Target, a metal-binding protein from Haloarchaeobius: MRKQELLHVHQLLNLVRRDMETGESVPPDAFAAYDTLGVSPNACNRNKRDHEAAIHRLLAGIETAIEARTEDEPTDPPLVH

Starting antibody Fv: VH: QVQLQESGPGLVKPSETLSLTCTVSGFSVSTSSLHWVRQAPGKGLEWLGVIYLLRITLYNTPFTSRLTISVDTSKNQFSLKLSSVTAADTAVYYCARERGLLLDHWGQGTLVTVSS VL: EIVLTQSPDFQSVTPKEKVTITCRASQSVGSYLHWYQQKPDQSPKLLIKHASTLQSGIPSRFSGSGSGTDFTLTINSLEAEDAATYYCQQTQYFPFTFGQGTKLEIK

The two are predicted to dock like this:
Amino acid sequence: MRKQELLHVHQLLNLVRRDMETGESVPPDAFAAYDTLGVSPNACNRNKRDHEAAIHRLLAGIETAIEARTEDEPTDPPLVH
Amino acid sequence: QVQLQESGPGLVKPSETLSLTCTVSGFSVSTSSLHWVRQAPGKGLEWLGVIYLLRITLYNTPFTSRLTISVDTSKNQFSLKLSSVTAADTAVYYCARERGLLLDHWGQGTLVTVSS
Amino acid sequence: EIVLTQSPDFQSVTPKEKVTITCRASQSVGSYLHWYQQKPDQSPKLLIKHASTLQSGIPSRFSGSGSGTDFTLTINSLEAEDAATYYCQQTQYFPFTFGQGTKLEIK
Repeated sequence: MRKQELLHVHQLLNLVRRDMETGESVPPDAFAAYDTLGVSPNACNRNKRDHEAAIHRLLAGIETAIEARTEDEPTDPPLVH
Repeated sequence: QVQLQESGPGLVKPSETLSLTCTVSGFSVSTSSLHWVRQAPGKGLEWLGVIYLLRITLYNTPFTSRLTISVDTSKNQFSLKLSSVTAADTAVYYCARERGLLLDHWGQGTLVTVSS
Repeated sequence: EIVLTQSPDFQSVTPKEKVTITCRASQSVGSYLHWYQQKPDQSPKLLIKHASTLQSGIPSRFSGSGSGTDFTLTINSLEAEDAATYYCQQTQYFPFTFGQGTKLEIK
């Protein structure tokens, strides 16, 4: 993928993240790996591998947020009350 | 239960296209990320590429012109196509689910032999 | 690409002994280094995540340490079922890469 395309994907995924965080509950550490990396979606001076790593960590966070909301199989404790 | 199973022809002729399917259960392909990894006989693991949710794909550099990873949500399946194969592409092919940057569940693997 | 070099390539070990396997990265991978176990004729299985965190269901005799470029997998008291090939993997930078593997056999 070309660097300009990586930049566009990185920017788009940040918009998806913002939308999820605004409209819905997101696990507090879902994006910690991305935030720790410290690569801005607008950092044209960062190389392709930094944006690829950022994209990967954003996608992992988005996946975590979706799974926490909708795809958990019930593992009901037998008696909670 | 999370399960993955690779399937496809075990024998492919040189210059043809290798085509594999990963059938999954216990999770949805539409909200999941899947990697393909291969292992030549007696050799180590080689990462081929990934398909993420939203169908974003990243391929290992040697494979960018030959490799296609795709998803069919109606069949709950991932697919791999590798074009223009040679004997060097003979390997066991694994599909593996990613969670949190980790390959936490792997298929059994399927051996593909490219006969010269 | 980031090259991971494991040491040793092969080791024959007596049960109950301590085993140490190393993984050296050609560039820093921070703590984004993971360990997999592959038993004969089986698929790989995740053992250690993020250098030092044990995956759920893995026996406590396994441990990992390191950061940056130098990492270690330790088996404190080897058991017969630990005969396998062990791989390190980095996920700091694309493409993901694996070490060449370390094969452990039981004497």

The site is a helical surface. Its basic Arg49 and Arg57 mainly face the light chain, while hydrophobic Leu13, Leu59 and Ile66 and acidic Glu63 and Glu67 face the heavy chain. Both chains meet at His56. Binder residues carry H: for heavy or L: for light, and target residues have no prefix. Numbering runs sequentially along each chain, not by an antibody scheme. Every structure and effect on binding described here is computed, not measured.

The first candidate makes two swaps in the starting design, H:Arg99Pro and L:Tyr93His. The arginine, in CDR-H3, forms salt bridges with Glu63 and Glu67, and the tyrosine, in CDR-L3, rests against Arg49. The pair ranks lower and is dropped. Neither new residue holds a steady contact, and L:Gln27 loses its hydrogen bond to Arg49. New contacts elsewhere, including a salt bridge from H:Arg97 to Glu67, apparently fail to compensate. The loss cannot be assigned to either swap alone.

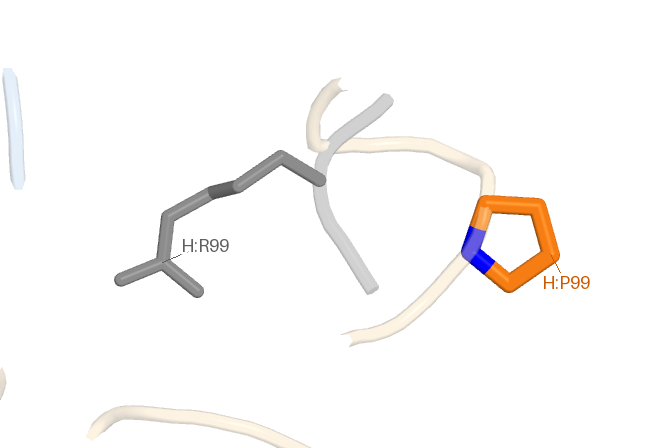
H:Arg99Pro, with the old binder laid onto the new pose, the old side chain gray and the new one orange; target residues, blue in close-ups, are too distant to appear here. These views use one predicted model apiece and draw its polar contacts as dashes; only those that persist from model to model count as bonds in the text.

H:Leu101Lys puts a positive charge in CDR-H3, where the leucine lies against His56, Arg57 and Ala60. This candidate is predicted to bind far more weakly than the start. Its pose is too uncertain for contacts to be read, so repulsion from Arg57 is only a plausible explanation.

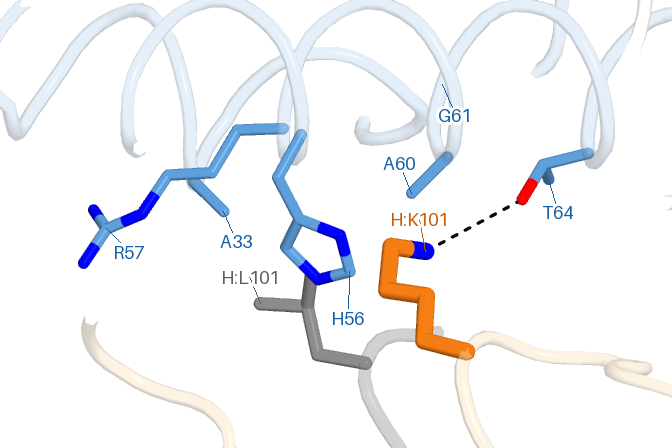
H:Leu101Lys, with target residues including His56, Arg57 and Ala60.

In CDR-L3, L:Phe96Trp enlarges a ring that touches His56. The candidate ranks about level with the start, which remains the current lead. Tryptophan meets the same histidine, while H:Leu101 loses touch with Ala60. The larger ring seems to fit without finding a new partner.

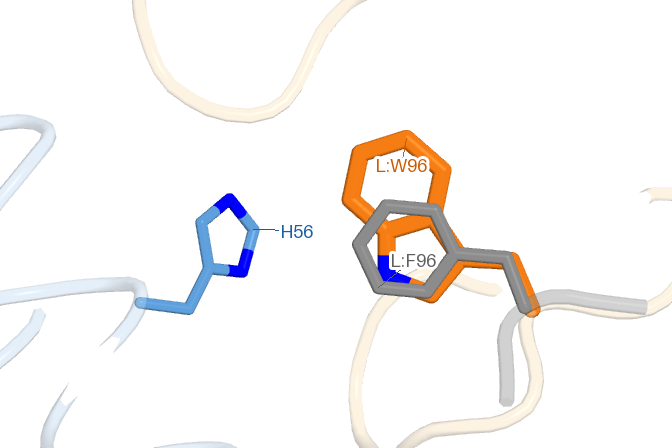
L:Phe96Trp beside target His56.

H:Arg99His, made alone, replaces the arginine that pairs with Glu63 and Glu67. Predicted binding is essentially unchanged, and the swap is not kept. Histidine hydrogen-bonds to Glu67, but the salt bridges go, as does the backbone hydrogen bond from H:Ser33 to Glu63. H:Glu98 also no longer sits near the like-charged Glu63, which may offset those losses.

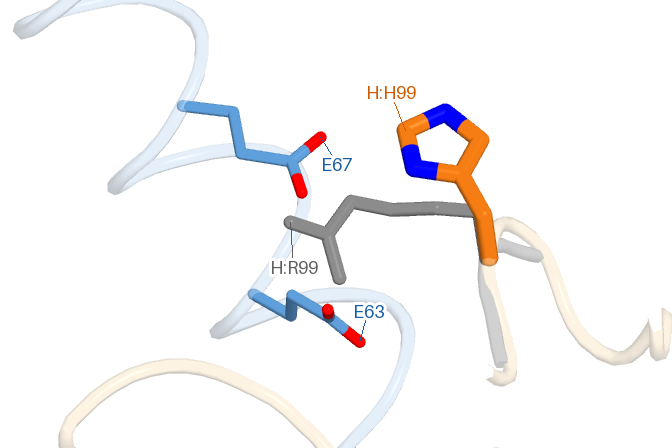
H:Arg99His with target Glu63 and Glu67.

H:Leu58Phe changes a CDR-H2 residue that has no steady contact with the target. The candidate scores far above the start and becomes the current lead. Phenylalanine settles against Glu52 and Ile55, and L:Tyr32 gains a hydrogen bond to Arg57. The ring probably spans a gap that leucine cannot, covering Ile55 and the nonpolar stem of Glu52.

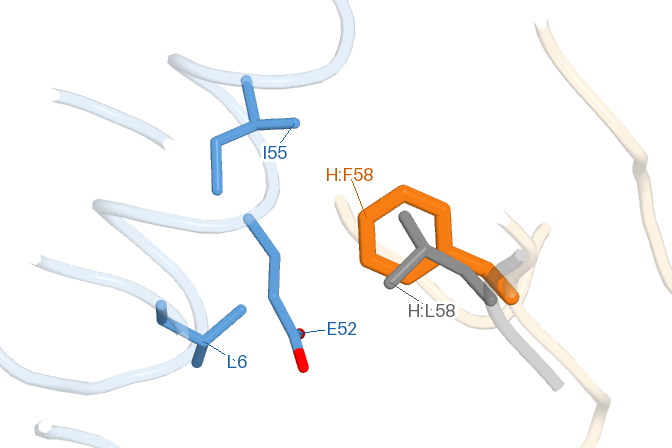
H:Leu58Phe with target Leu6, Glu52 and Ile55.

On this lead, H:Ser33Lys lengthens a small CDR-H1 residue that hydrogen-bonds to Glu63 through both backbone and side chain. It ranks far lower. Lysine forms a salt bridge with Glu63 and reaches His56 and Leu59, but the pose shifts. H:Thr31 leaves Ile66, H:Leu53 leaves Glu63, and H:Tyr52 loses its hydrogen bond to His56. The charge is complementary, yet the side chain is probably too long to fit without displacing its neighbours.

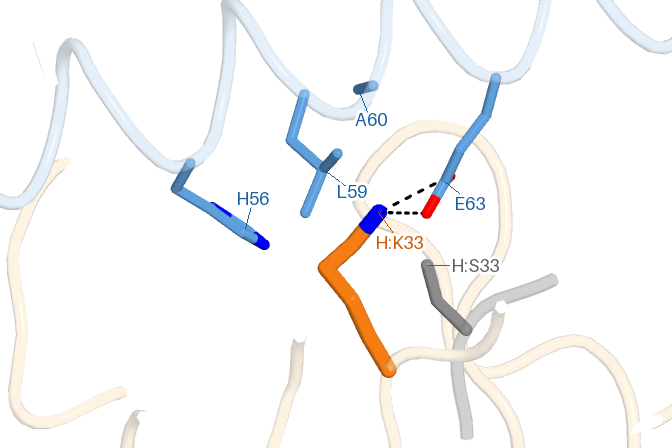
H:Ser33Lys among target His56, Leu59, Ala60 and Glu63.

H:Glu98Leu removes a CDR-H3 acid that hydrogen-bonds to His56 but lies close to Glu63. The candidate scores about the same as the current lead, and glutamate stays. Leucine makes nonpolar contact with His56. That contact and the relief of charge repulsion may roughly balance the lost hydrogen bond.

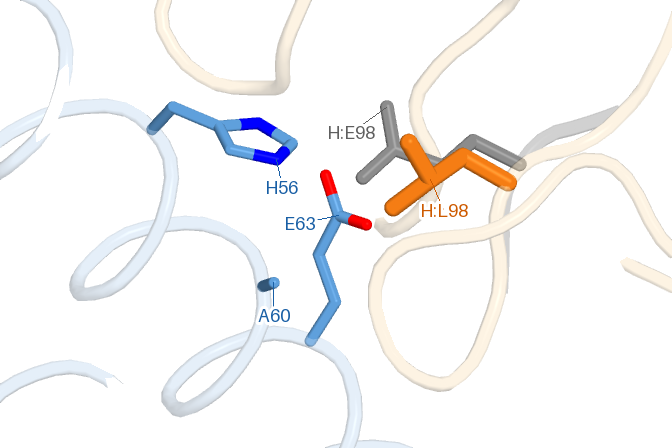
H:Glu98Leu with target His56, Ala60 and Glu63.

H:Leu101Glu places a negative charge where leucine meets His56, Arg57 and Ala60. Predicted binding hardly moves, so the lead stands. Glutamate still touches His56 and Ala60 but forms no salt bridge with Arg57. Set beside the lysine result, this suggests that the position can accept a charge and that its sign matters.

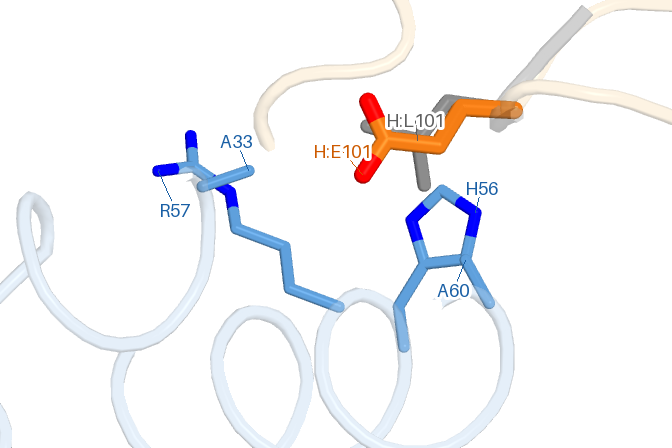
H:Leu101Glu with target Ala33, His56, Arg57 and Ala60.

L:Tyr93Leu substitutes a branched aliphatic side chain for the tyrosine, which in the current lead covers Arg49 and Ala53. The candidate is predicted to bind much more weakly. Leucine retains Arg49 but not Ala53, and the hydrogen bonds from L:Gln27 to Arg49 and from L:Tyr32 to Arg57 disappear. The broad tyrosine ring may hold Arg49 in place for L:Gln27, a job that hydrophobicity alone does not do.

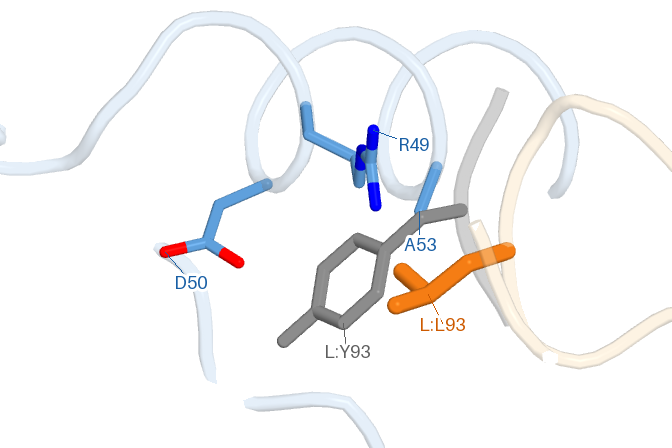
L:Tyr93Leu with target Arg49, Asp50 and Ala53.

In CDR-H2, H:Ile56Phe puts a ring where isoleucine touches Leu59. It scores below the current lead. Phenylalanine keeps Leu59 and adds Val9, but H:Phe58 comes away from Ile55 and L:Tyr32 loses its hydrogen bond to Arg57. The added bulk seems to gain its contact at the expense of more useful ones.

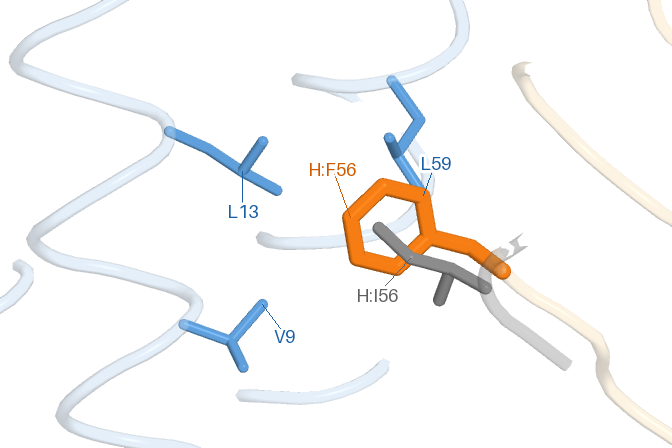
H:Ile56Phe with target Val9, Leu13 and Leu59.

L:Tyr93Glu sets an acid in place of the ring lying over Arg49 and Ala53. This candidate ranks far lower. Glutamate does form a salt bridge with Arg49, but the Ala53 contact and the L:Gln27 hydrogen bond are lost, just as with leucine. Tyrosine's shape appears to be worth more here than an opposite charge, perhaps because water competes well for a surface ion pair.

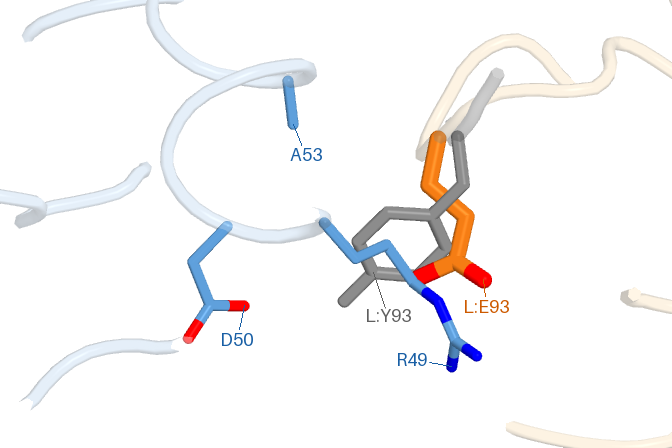
L:Tyr93Glu with target Arg49, Asp50 and Ala53.

The next candidate combines H:Ser32His in CDR-H1 with L:Gln92Lys in CDR-L3. The serine only grazes Glu63, and the glutamine hydrogen-bonds to Arg57. Together the swaps rank about level with the lead, and neither is kept. Histidine lies against Glu67 and hydrogen-bonds to it, while L:Lys92 and L:Thr91 make backbone hydrogen bonds to Arg57. H:Arg99 loses its salt bridge with Glu63, so gains and losses may cancel.

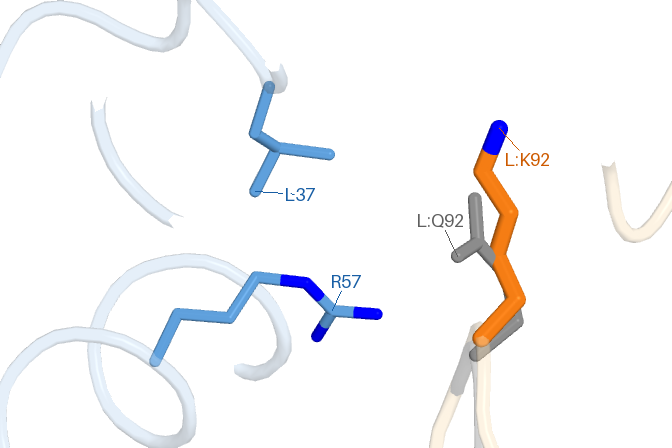
L:Gln92Lys with target Leu37 and Arg57.

L:Tyr32Trp and L:Thr91Ser also come as a pair. The CDR-L1 tyrosine rests on Arg57 and hydrogen-bonds to it, while the CDR-L3 threonine just brushes His56. Predicted binding is about the same, leaving the lead in place. Tryptophan covers Ala33 and Arg57 without the hydrogen bond, and serine remains marginal. Wider contact may be standing in for the polar one, though the swaps are not tested separately.

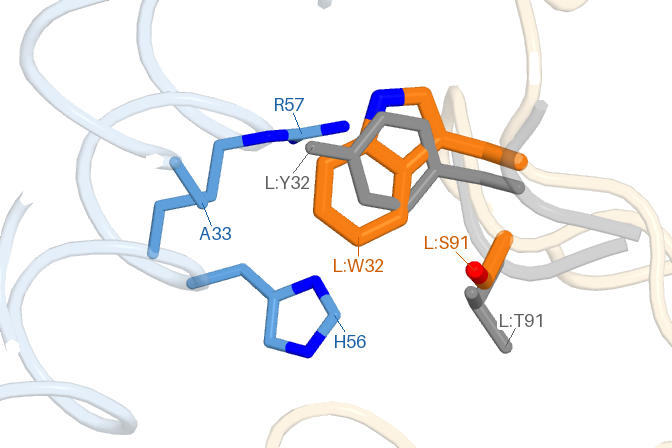
L:Tyr32Trp and L:Thr91Ser with target Ala33, His56 and Arg57.

H:Ser32His now appears by itself, again replacing the serine at the edge of Glu63. It scores on a par with the lead and is not carried forward. The histidine again engages Glu67, and H:Arg99 again loses its salt bridge with Glu63. This ties the exchange to the heavy-chain swap and suggests that one polar contact on the acidic patch simply replaces another.

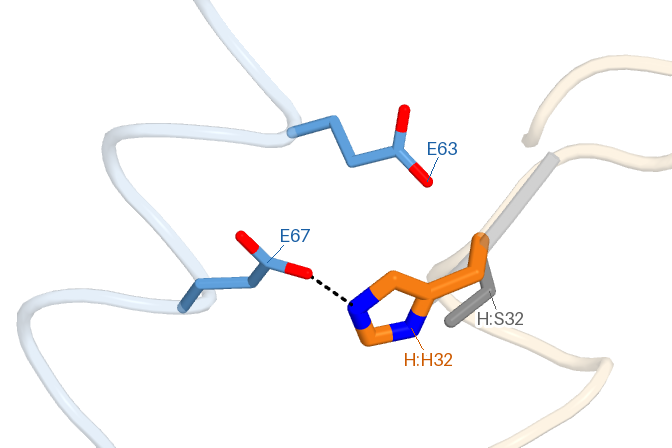
H:Ser32His with target Glu63 and Glu67.

H:Phe58Ile exchanges the ring lying against Glu52 and Ile55 for a shorter, branched side chain. The candidate is predicted to bind more weakly. Isoleucine scarcely reaches Glu52 and misses Ile55. Since leucine also makes no steady contact from here, the likely requirement is the reach and flat face of the ring.

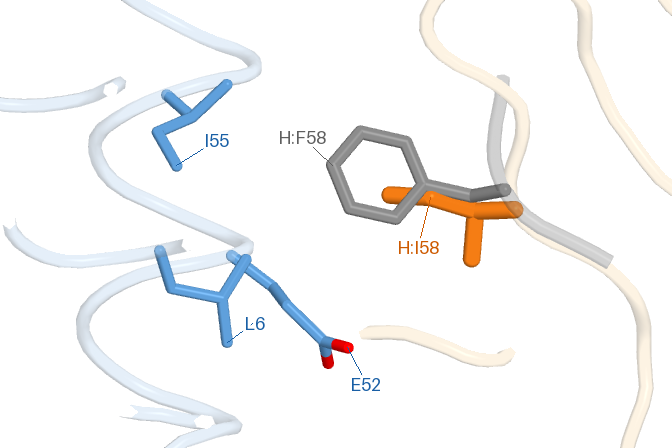
H:Phe58Ile with target Leu6, Glu52 and Ile55.

H:Leu101Ile moves the branch point of the side chain that contacts His56, Arg57 and Ala60. It ranks about even with the lead, and leucine stays. Isoleucine keeps only His56, which implies that the Arg57 and Ala60 contacts contribute little from this position.

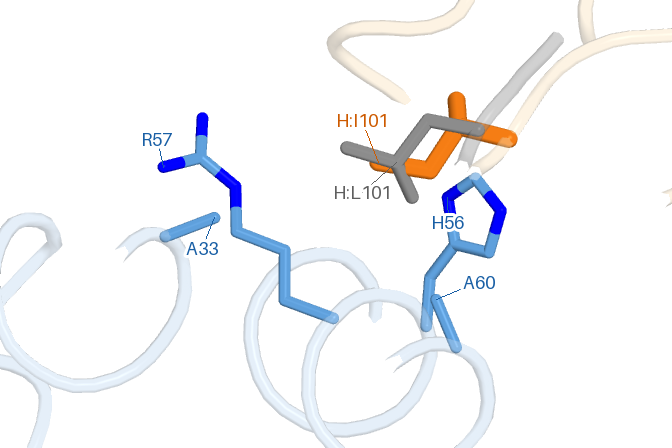
H:Leu101Ile with target Ala33, His56, Arg57 and Ala60.

H:Leu54Phe enlarges a CDR-H2 residue that makes only glancing contact with Leu13. The candidate is predicted to bind more tightly and becomes the current lead, with H:Phe58 retained. The new ring sits against Leu13 and Leu59. It probably buries more of this hydrophobic patch, and unlike H:Ile56Phe it costs no contacts elsewhere.

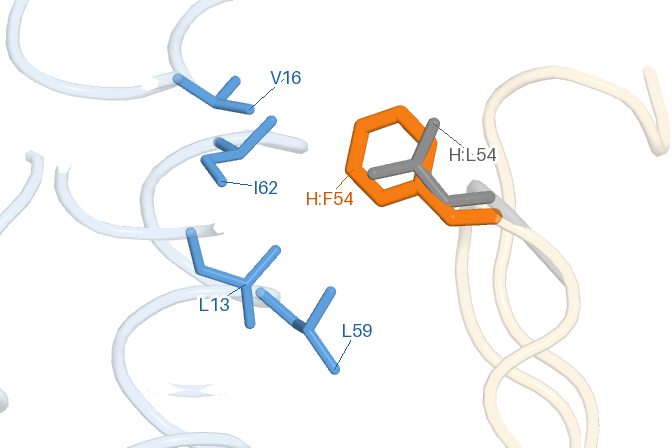
H:Leu54Phe with target Leu13, Val16, Leu59 and Ile62.

H:Tyr52Leu and H:Asp104Leu are made together on that lead. The CDR-H2 tyrosine touches His56 and Leu59 and hydrogen-bonds to the histidine, while the CDR-H3 aspartate has no steady target contact. The pair ranks higher, and both swaps are kept. H:Leu52 meets His56 and Leu59 without the hydrogen bond, and H:Leu104 stays off the target. H:Arg97 gains a salt bridge with Glu67, H:Glu98 closes on His56, and L:Tyr32 reaches Ala33 but loses its hydrogen bond to Arg57. Contacts from H:Ile56 to Leu13 and from H:Leu101 to Ala60 also go. Removing the aspartate may free H:Arg97 to pair with the target, but neither swap can be credited alone.

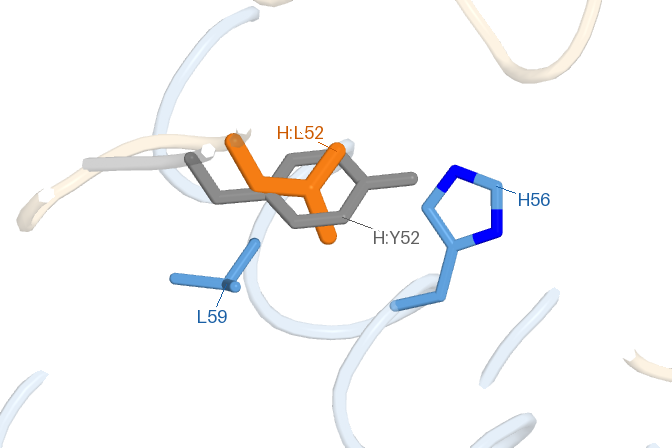
H:Tyr52Leu with target His56 and Leu59.

This candidate is the best overall. It carries H:Tyr52Leu, H:Leu54Phe, H:Leu58Phe and H:Asp104Leu, has a confidently modelled interface, and is predicted to bind far more tightly than the start.

Final design: VH: QVQLQESGPGLVKPSETLSLTCTVSGFSVSTSSLHWVRQAPGKGLEWLGVILLFRITFYNTPFTSRLTISVDTSKNQFSLKLSSVTAADTAVYYCARERGLLLLHWGQGTLVTVSS VL: EIVLTQSPDFQSVTPKEKVTITCRASQSVGSYLHWYQQKPDQSPKLLIKHASTLQSGIPSRFSGSGSGTDFTLTINSLEAEDAATYYCQQTQYFPFTFGQGTKLEIK

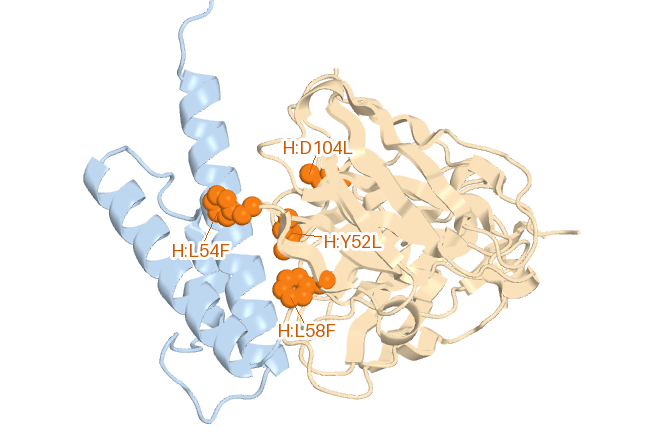
The whole final complex, with the target pale blue, the binder pale orange and the side chains that differ from the start as orange spheres.

Against this target, the predictions favor a hydrophobic CDR-H2 with rings where smaller side chains fall short: H:Phe58 beside Glu52, and H:Phe54 on Leu13 and Leu59. They also favor tyrosine at L:93 against Arg49, supported by L:Gln27, and a small hydrogen-bonding residue at H:33 facing Glu63. Leucines at H:52 and H:104 are favored as a pair.

Around His56 there is more freedom. L:96 takes phenylalanine or tryptophan, H:98 glutamate or leucine, and H:101 leucine, isoleucine or glutamate. H:Arg97 and H:Arg99 complement Glu67 in the final design, although histidine at H:99 serves about as well in the starting one.

The predictions argue against lysine at H:33 or H:101, phenylalanine at H:56, and giving up the rings at H:58 and L:93. A new salt bridge is not favored when it disturbs the surrounding fit. The clearest predicted gains come from covering nearby nonpolar surface while leaving the neighbouring contacts intact.